# Mutating a helical minibinder against a prolyl 4-hydroxylase domain protein

The target was a prolyl 4-hydroxylase alpha subunit domain-containing protein from Alphaproteobacteria. Every structure and outcome here reflects a computer prediction, with nothing measured at the bench.

Target sequence: MSVLELHDRGGLYAFDEAQCAEAGKQLAERYQSADPFPHIAIDDFVPKSALHELLAEFPGSDGHEFYDRDQERFKYQYHPQECGPRVRNLLAELNSQAFLSFLSAMTGIKGLISDPYYLGGGLHETKRGGHLGVHADFNVHNKMKLQRRLNLLIYLNDDWDEAWGGQLELWDREMKGCTTKVAPLIGRAVVFNTDLDSFHGHPDPLECPPERSRRSIATYYYTAPPEGIASLPKRTTVFKERPGTTDRPDWKVRAQHFWKDWAPPAVQRMMSSSAAAD

Starting binder: MSEFDKIIEEGFDQIEELRAMLFTMDVTDDEQEEATQLMVGMRLVLRRIAKGAENGEPEDSEENKKDLKELRELVRRAKALKRRIRERNAQ

The two are predicted to dock like this:
């Protein structure tokens, strides 16, 4: 039994919005309270039968439909239009209102926007010897000028041997050490906040057999730019024209507000309400 | 305001300015990646400095000297990147 059900409706898989919203509510505490930053790893996320149907349509194991949009070692990304109908069906459902209801209920982030361009998303494949160094993202959707808020990964790897590596590592916000490792097992999903201190990767080169690869589905979710962002260049310009005269913010106070500037809007409002109540 | 305070405030300014440019200007994928890495780097250095100050670290400590050197370089690179983005957008 999967956490989210996929219903066959006329040959197309579909999420049920009520089931998605309820599942999100059940996982909210686990997601929002996780260390080192909000995240979750969910086994049996969707039916494995659906994932196996998708794997039957996966572009060739030698990366025949290769295009490289990153400088990461031995990584391939496949856009939906390069994929079969079952892959396109699932990717479209991961953009659906039903699925957004799951994410919104789980993460507490309001106003989530899916990406019709699948920028950076689709099917991902990393081959033997490949890796992705530990890093943080601050990705702005170049076409829509939206702020990326969430990464979703659904892993597709049957019988993945632990000795092959490829565990997703989540590192503390100071980049001092790995706090969590998640094996890329079929049916497992990982969702985490996208932030300047959400450090993650799978840094060790993969040691899988040459005929195997680390495969996943990746999708991303966005919100509108932070309030007031369009006015920052004007304030910065005025500030630089009058350096050290009348505007002297205490940098210690600015340091304390780092978290607030990049926290989800719902979290920011909760913290502000609590301070005001006291 | 001390030179220590000035470079720290400059670091915060550069983060805010780079962030704003990503939302308001035409930015290539390479420019966005460079801006992100500069913002991440400056944030990490500033966090170390802030934690040191909370723990009573003197402004002229060896840790702060190393961090300020790193911060100045990141700020220089951020200013250069902003200039390149502005020039390309003006074409």
């Amino acid at each position: 039994m999967s956490v989210l059900e996929l219903h066959d409706r006329g040959g197309l898989y579909a999420f049920d919005e009520a089931q998605c919203a309820e599942a999100g509510k059940q996982l909210a505490e686990r997601y929002q309270s996780a260390d080192p930053f909000p995240h979750i790893a969910i086994d049996d996320f969707v039916p494995k039968s659906a994932l196996h149907e998708l794997l039957a349509e996966f572009p060739g194991s030698d990366g025949h439909e290769f295009y490289d949009r990153d400088q990461e070692r031995f990584k391939y990304q496949y856009h939906p239009q390069e994929c079969g109908p079952r892959v396109r069906n699932l990717l479209a459902e991961l953009n659906s209102q039903a699925f957004l209801s799951f994410l919104s209920a789980m993460t507490g982030i309001k106003g989530l926007i899916s990406d019709p361009y699948y920028l950076g998303g689709g099917l991902h494949e990393t081959k033997r010897g490949g890796h992705l160094g530990v890093h943080a993202d601050f990705n702005v959707h170049n076409k829509m000028k939206l702020q990326r808020r969430l990464n979703l990964l659904i892993y597709l790897n049957d019988d993945w041997d632990e000795a092959w590596g490829g565990q997703l590592e989540l590192w503390d916000r100071e980049m001092k050490g790995c706090t969590t490792k998640v094996a890329p097992l079929i049916g497992r999903a990982v969702v985490f906040n996208t932030d300047l201190d959400s450090f993650h990767g799978h840094p060790d080169p993969l040691e899988c057999p040459p005929e195997r690869s680390r495969r996943s589905i990746a999708t991303y979710y966005y919100t509108a730019p932070p309030e007031g962002i369009a006015s920052l260049p004007k304030r910065t310009t005025v500030f630089k024209e009058r350096p050290g005269t009348t505007d002297r913010p205490d940098w210690k106070v600015r340091a304390q507000h780092f978290w607030k500037d990049w926290a989800p809007p719902a979290v920011q409002r909760m913290m502000s309400s609590s301070a005001a109540a006291d | 305001m001390s030179e220590f305070d000035k470079i720290i405030e400059e670091g915060f300014d550069q983060i805010e300015e780079l962030r704003a440019m990503l939302f308001t200007m035409d930015v290539t994928d390479d420019e966005q990646e460079e801006a992100t890495q500069l913002m991440v780097g400056m944030r990490l250095v500033l966090r170390r400095i802030a934690k040191g100050a909370e723990n009573g670290e003197p402004e002229d400590s060896e840790e702060n000297k190393k961090d300020l050197k790193e911060l100045r370089e990141l700020v220089r690179r951020a200013k250069a990147l902003k200039r390149r983005i502005r020039e390309r957008n003006a074409q």

The 91-residue binder rested on its first two helices. Helix 1 ran from the target's Trp251, past Arg254, Phe258 and Trp262, to loops bearing Phe138, Val140 and Ile229. Helix 2 returned across the target's Leu196 and Phe199, forming salt bridges with Asp197 and Glu174. Each variant was compared with its parent, the best design up to that point.

## Variant 1

With glutamine in place of Arg47, the binder was predicted to bind more weakly. Arginine had formed a salt bridge with the target's Glu174. The neutral glutamine instead hydrogen-bonded to the target backbone at Gly111 and Leu112, with the binder in a different pose. The parent stayed.

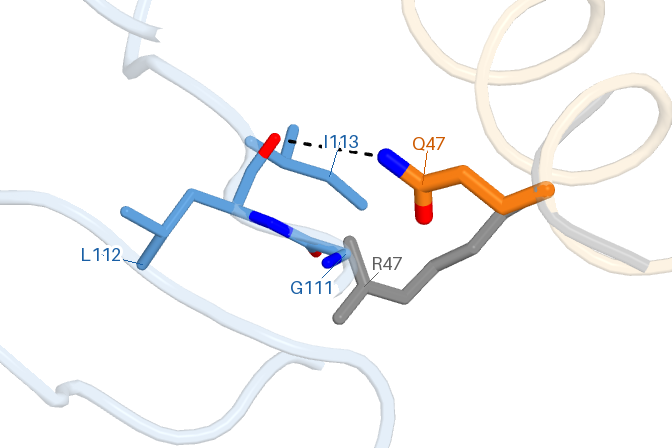
Glutamine (orange) in place of Arg47 (gray) near target Gly111, Leu112 and Ile113 (blue), with the old binder laid onto the new pose. Dashes in these pictures mark polar contacts in a single prediction; the text counts only contacts that most of the models share.

## Variant 2

Serine in place of Arg47 had a strongly negative predicted effect, and no reliable pose emerged. Both replacements had removed a long, positive side chain, suggesting that pairing with the target's Glu174 helped orient the binder.

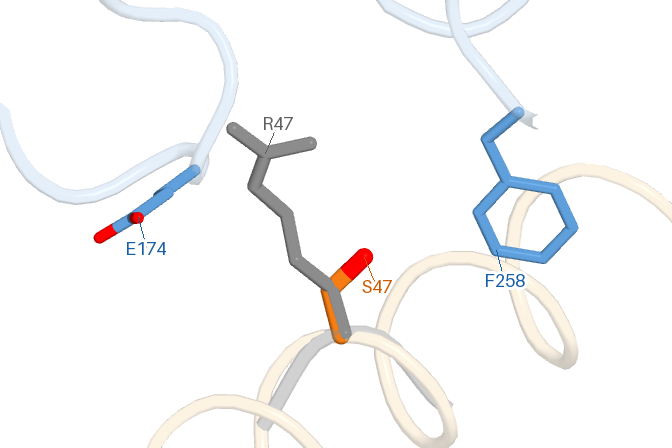
Serine in place of Arg47, overlaid on the parent's pose near target Glu174 and Phe258.

## Variant 3

This variant put isoleucine in place of Thr24 and Ala53, and proline in place of Met39 and Leu46. It was predicted to bind far more weakly and could not be placed with confidence. Met39 had packed against the target's Phe138 and Leu196, and Ala53 against Trp251, while the other positions had little contact. Proline disrupts helical hydrogen bonding, so damage to helix 2 was a plausible cause, though no mutation was isolated.

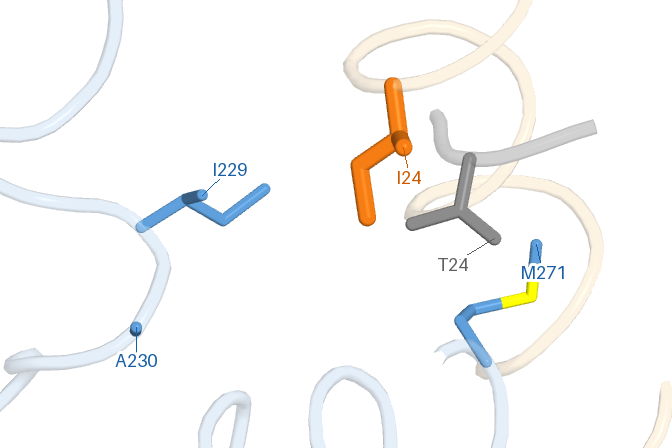
Isoleucine in place of Thr24, with target Ile229, Ala230 and Met271.

## Variant 4

Phenylalanine in place of Arg19 was predicted to bind more tightly, and this variant became the parent. Arginine had lain against the target's Phe138 and Trp262 without a salt bridge. The ring kept those partners and added Gln147, Pro226 and Ile229, probably suiting this largely nonpolar pocket better than a charge did. The binder's Phe23 meanwhile traded contact with the target's Phe138 for Lys145 and Leu146.

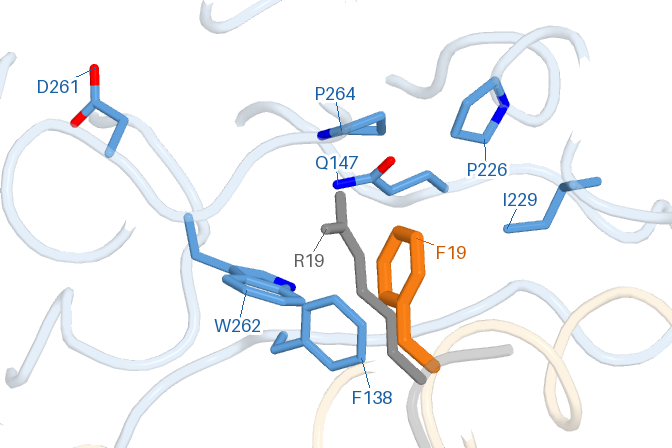
Phenylalanine in place of Arg19, among target Phe138, Gln147, Pro226, Ile229 and Trp262.

## Variant 5

Leucine in place of Glu16, with lysine in place of Glu17, left predicted binding about the same. The binder's Glu16 and Asp13 both lost salt bridges to the target's Arg254, while the leucine packed against Trp262, Val267 and Met270 of the target. Position 17 made no lasting contact in either form. New packing may have offset the lost charge pairs; neither mutation was kept.

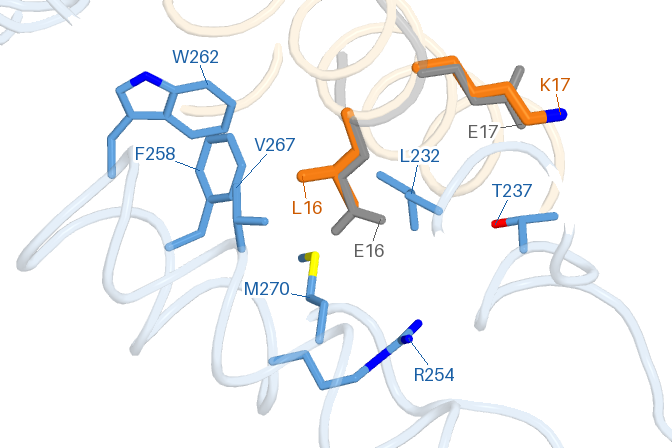
Leucine and lysine in place of Glu16 and Glu17, with target Arg254, Trp262, Val267 and Met270.

## Variant 6

The predicted effect of lysine in place of Leu22 and arginine in place of Phe23 was strongly negative, and the pose became uncertain. Both original residues had covered the target's Val140, and Phe23 also reached Leu146, Pro225, Pro226 and Ile229. Positive charges probably fitted poorly on this greasy patch beside the target's Lys145.

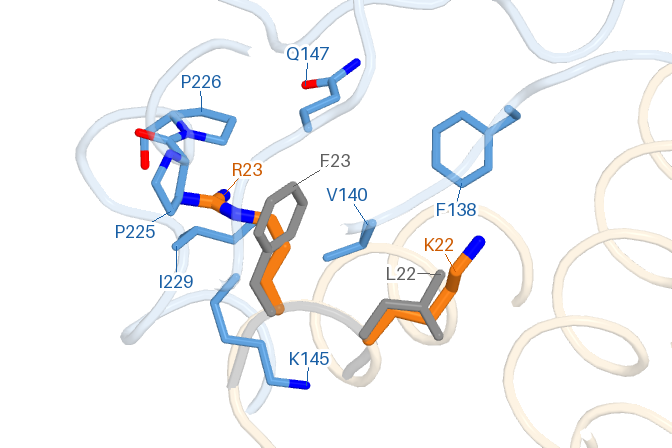
Lysine and arginine in place of Leu22 and Phe23, overlaid on the parent's pose near target Val140, Lys145 and Pro225.

## Variant 7

With valine in place of Ile8 and phenylalanine in place of Arg43, the binder was predicted to bind more tightly, and both were carried forward. Position 8 still touched the target's Trp251. Arg43 had paired with the target's Asp197 but sat near the like-charged Arg173. Phenylalanine gave up the salt bridge, stayed against the target's Leu196, Phe258 and Trp262, and added Trp259 and Ala263. Better aromatic packing and less repulsion could explain the gain, although the mutations were not separated.

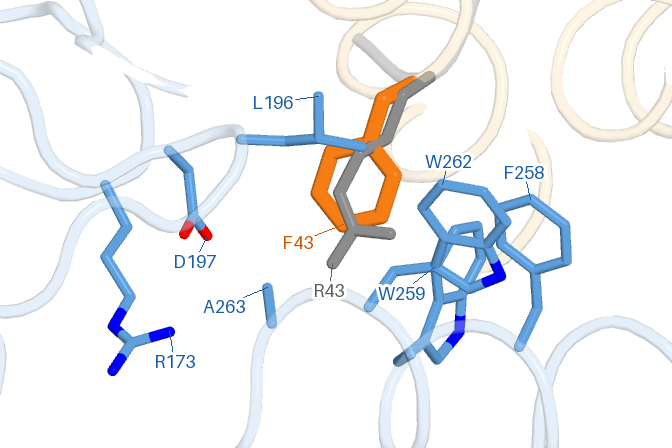
Phenylalanine in place of Arg43, with target Arg173, Asp197, Phe258, Trp259 and Trp262.

## Variant 8

Arginine in place of Lys51 made no appreciable difference to predicted binding, so the parent stayed. The lysine had no persistent contact in this parent, whereas arginine reached the target's Glu174. That salt bridge may have added little because the binder's Arg47 already engaged the same carboxylate.

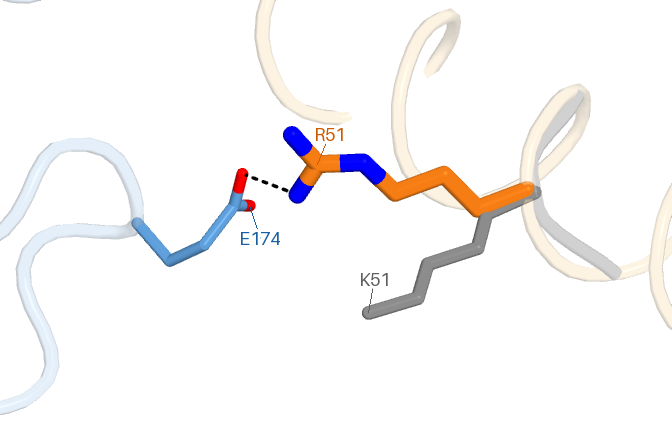
Arginine in place of Lys51, beside target Glu174.

## Variant 9

Here phenylalanine went in place of Glu9, lysine in place of Phe19, asparagine in place of Gln37 and leucine in place of Gly52. Predicted binding was much weaker. Phe9 packed around the target's Trp251 but lost glutamate's hydrogen bond there and its salt bridge to Arg254. Lys19 no longer reached the target's Phe138, Val140 or Gln147, while positions 37 and 52 stayed off the interface. Returning a charge to position 19 was a likely contributor, given variant 4.

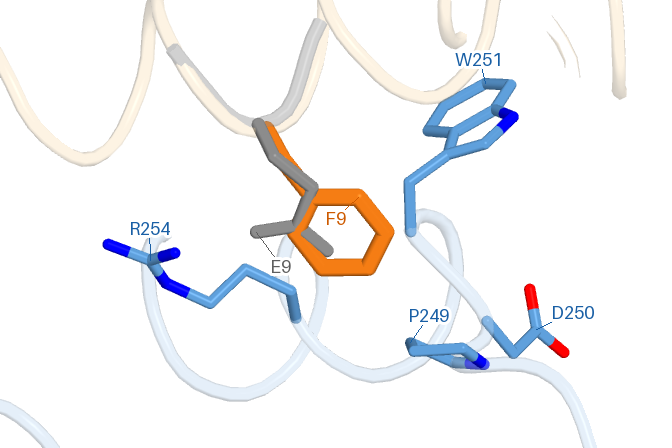
Phenylalanine in place of Glu9, with target Pro249, Asp250, Trp251 and Arg254.

## Variant 10

Phenylalanine in place of Leu46 had a negative predicted effect. Leucine had only grazed the target's Trp259, and the ring now packed against Phe258. However, the binder's Arg47 lost its salt bridge to the target's Glu174, so the extra bulk may have displaced a more valuable neighbor.

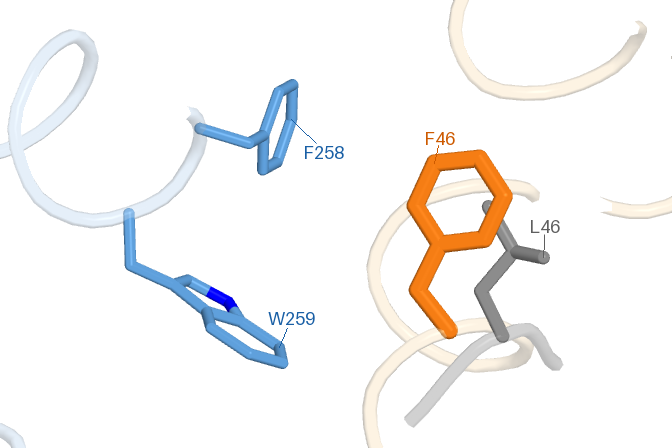
Phenylalanine in place of Leu46, near target Phe258 and Trp259.

## Variant 11

This variant combined glutamate in place of Asp5, methionine in place of Glu9, threonine in place of Ala50 and arginine in place of Lys51. It was predicted to bind more tightly and became the parent. Glu5 hydrogen-bonded to the backbone of the target's Trp251, and Met9 packed against Trp251 and Arg254, giving up glutamate's polar contacts. Thr50 added a hydrogen bond to the target's Trp259, which alanine had only touched. Arg51 again paired with the target's Glu174; since it had been neutral alone, the gain probably involved the other mutations.

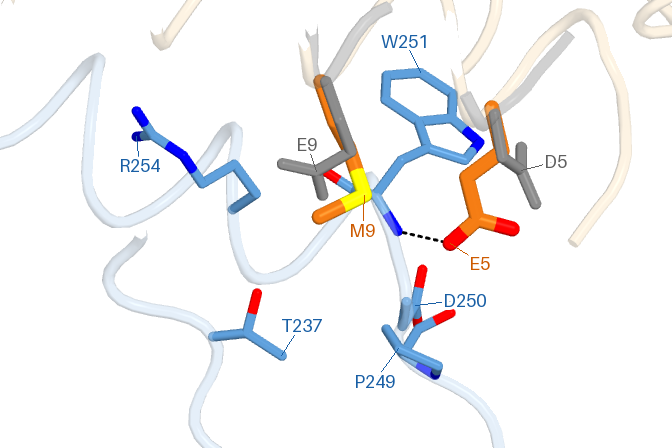
Methionine and glutamate in place of Glu9 and Asp5, with target Asp250, Trp251 and Arg254.

## Variant 12

With glutamine in place of both Glu5 and Leu22, tyrosine in place of Phe12 and tryptophan in place of Phe43, the binder was predicted to bind far more weakly. Gln5 lost the hydrogen bond to the target's Trp251, and Arg47 again lost the target's Glu174. Positions 12, 22 and 43 kept their partners, and Tyr12 even gained a hydrogen bond to the target's Trp259. The contacts did not fully explain so large a drop.

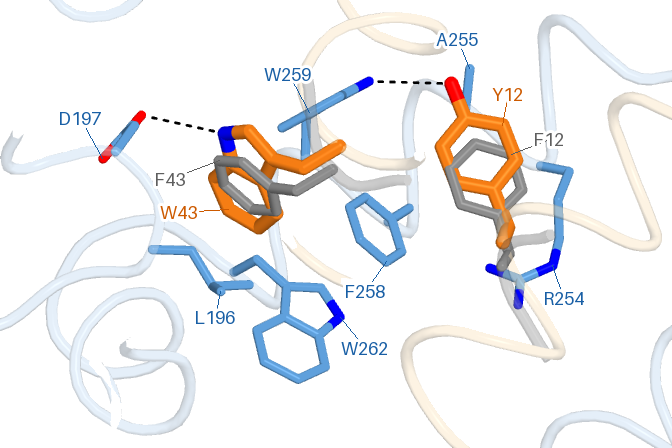
Tryptophan and tyrosine in place of Phe43 and Phe12, with target Leu196, Phe258, Trp259 and Trp262.

## Variant 13

Arginine in place of both Leu22 and Asp29, aspartate in place of Glu33 and histidine in place of Thr36 had a large negative predicted effect. Arg22 and His36 added hydrogen bonds to the target loop around Phe138, and position 33 had little contact either way. Arg29, however, lost aspartate's hydrogen bond to the target's Asn142 and approached its Arg69. Repulsion there, or a charge against the target's Val140, may have outweighed the new bonds.

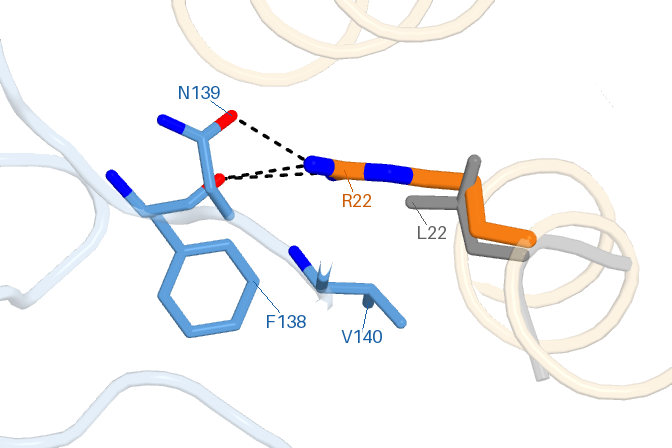
Arginine in place of Leu22, with target Phe138, Asn139 and Val140.

## Variant 14

Predicted binding weakened sharply with leucine in place of Met39 and tryptophan in place of Leu44. Methionine had spanned the target's Phe138, Leu196 and Trp262, but the shorter, branched leucine reached only Phe138. Trp44 extended from the target's Phe199 to Glu174 and Met175, while the binder's Val40 lost touch with Phe199. Either lost reach or crowding could have been responsible.

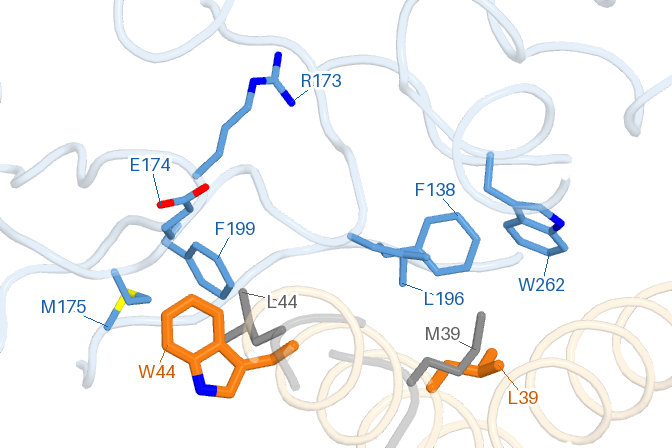
Tryptophan and leucine in place of Leu44 and Met39, with target Phe138, Met175, Leu196, Phe199 and Trp262.

## Variant 15

Aspartate in place of both Glu5 and Phe12, lysine in place of Ala20 and histidine in place of Phe23 gave much weaker predicted binding. The pose shifted, with the aspartates leaving the target's Trp251 and Phe258 for salt bridges to its arginines. Lys20 and His23 both lost the target's Ile229, and His23 also lost Leu146 and Pro226. New polar contacts apparently could not replace the nonpolar packing of helix 1.

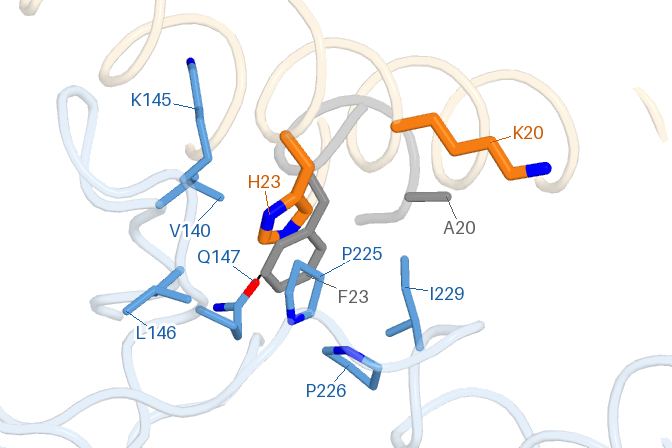
Histidine and lysine in place of Phe23 and Ala20, with target Val140, Gln147, Pro225 and Ile229.

## Variant 16

The predicted effect of aspartate in place of Glu5 and methionine in place of Phe19 was negative, so the parent stayed. Asp5 hardly reached the target's Trp251. Met19 kept the target's Phe138, Ile229 and Trp262 but lost Val140, Gln147 and Pro226. A flexible chain seemed to fill this pocket less well than a ring, though position 5 may have shared the cost.

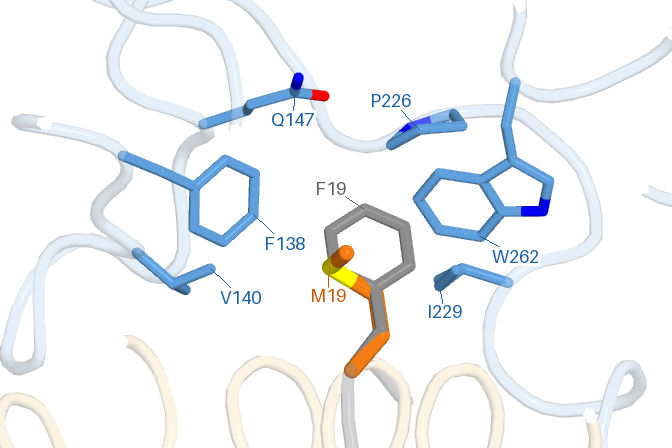
Methionine in place of Phe19, with target Phe138, Val140, Pro226, Ile229 and Trp262.

## The final design

Variant 11 was the best overall, predicted to bind far more tightly than the start, with a confidently modelled interface. Its mutations gave it Glu5, Val8, Met9, Phe19, Phe43, Thr50 and Arg51.

Final binder: MSEFEKIVMEGFDQIEELFAMLFTMDVTDDEQEEATQLMVGMFLVLRRITRGAENGEPEDSEENKKDLKELRELVRRAKALKRRIRERNAQ

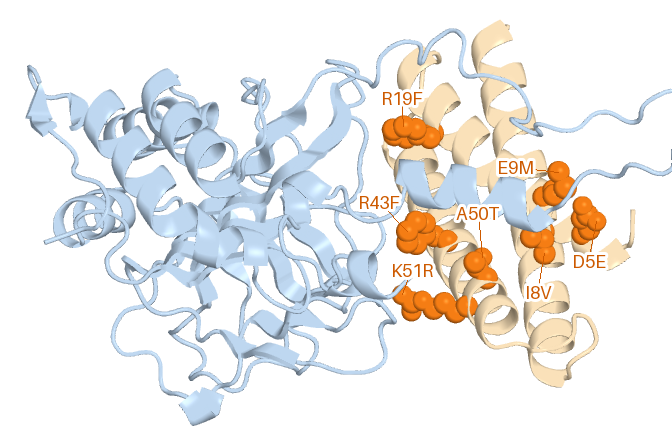
The final complex, with the target pale blue, the binder pale orange and side chains that differ from the start as orange spheres.

## What this target wants from a binder

The predictions favored a nonpolar, aromatic core. On helix 1, this meant phenylalanine at 12 against the target's Phe258 and Trp259, at 19 between Phe138 and Trp262, and at 23 over Pro225, Pro226 and Ile229, with leucine at 22 on Val140. On helix 2, methionine at 39 and phenylalanine at 43 covered the target's Leu196 and Trp262. Of these core positions, only 19 was tested alone.

Around the core, the predictions favored arginine at 47, facing the target's Glu174 and Asp197. Glutamate at 5 and methionine at 9 against the target's Trp251, and threonine at 50 bonded to Trp259, were supported only as part of a group.

The predictions argued against neutralizing Arg47 or enlarging Leu46 to phenylalanine and, from combined mutations, against prolines in helix 2 and charges at 12, 19, 22 or 23. Added salt bridges and hydrogen bonds did not reliably improve predicted binding, especially when existing packing was lost.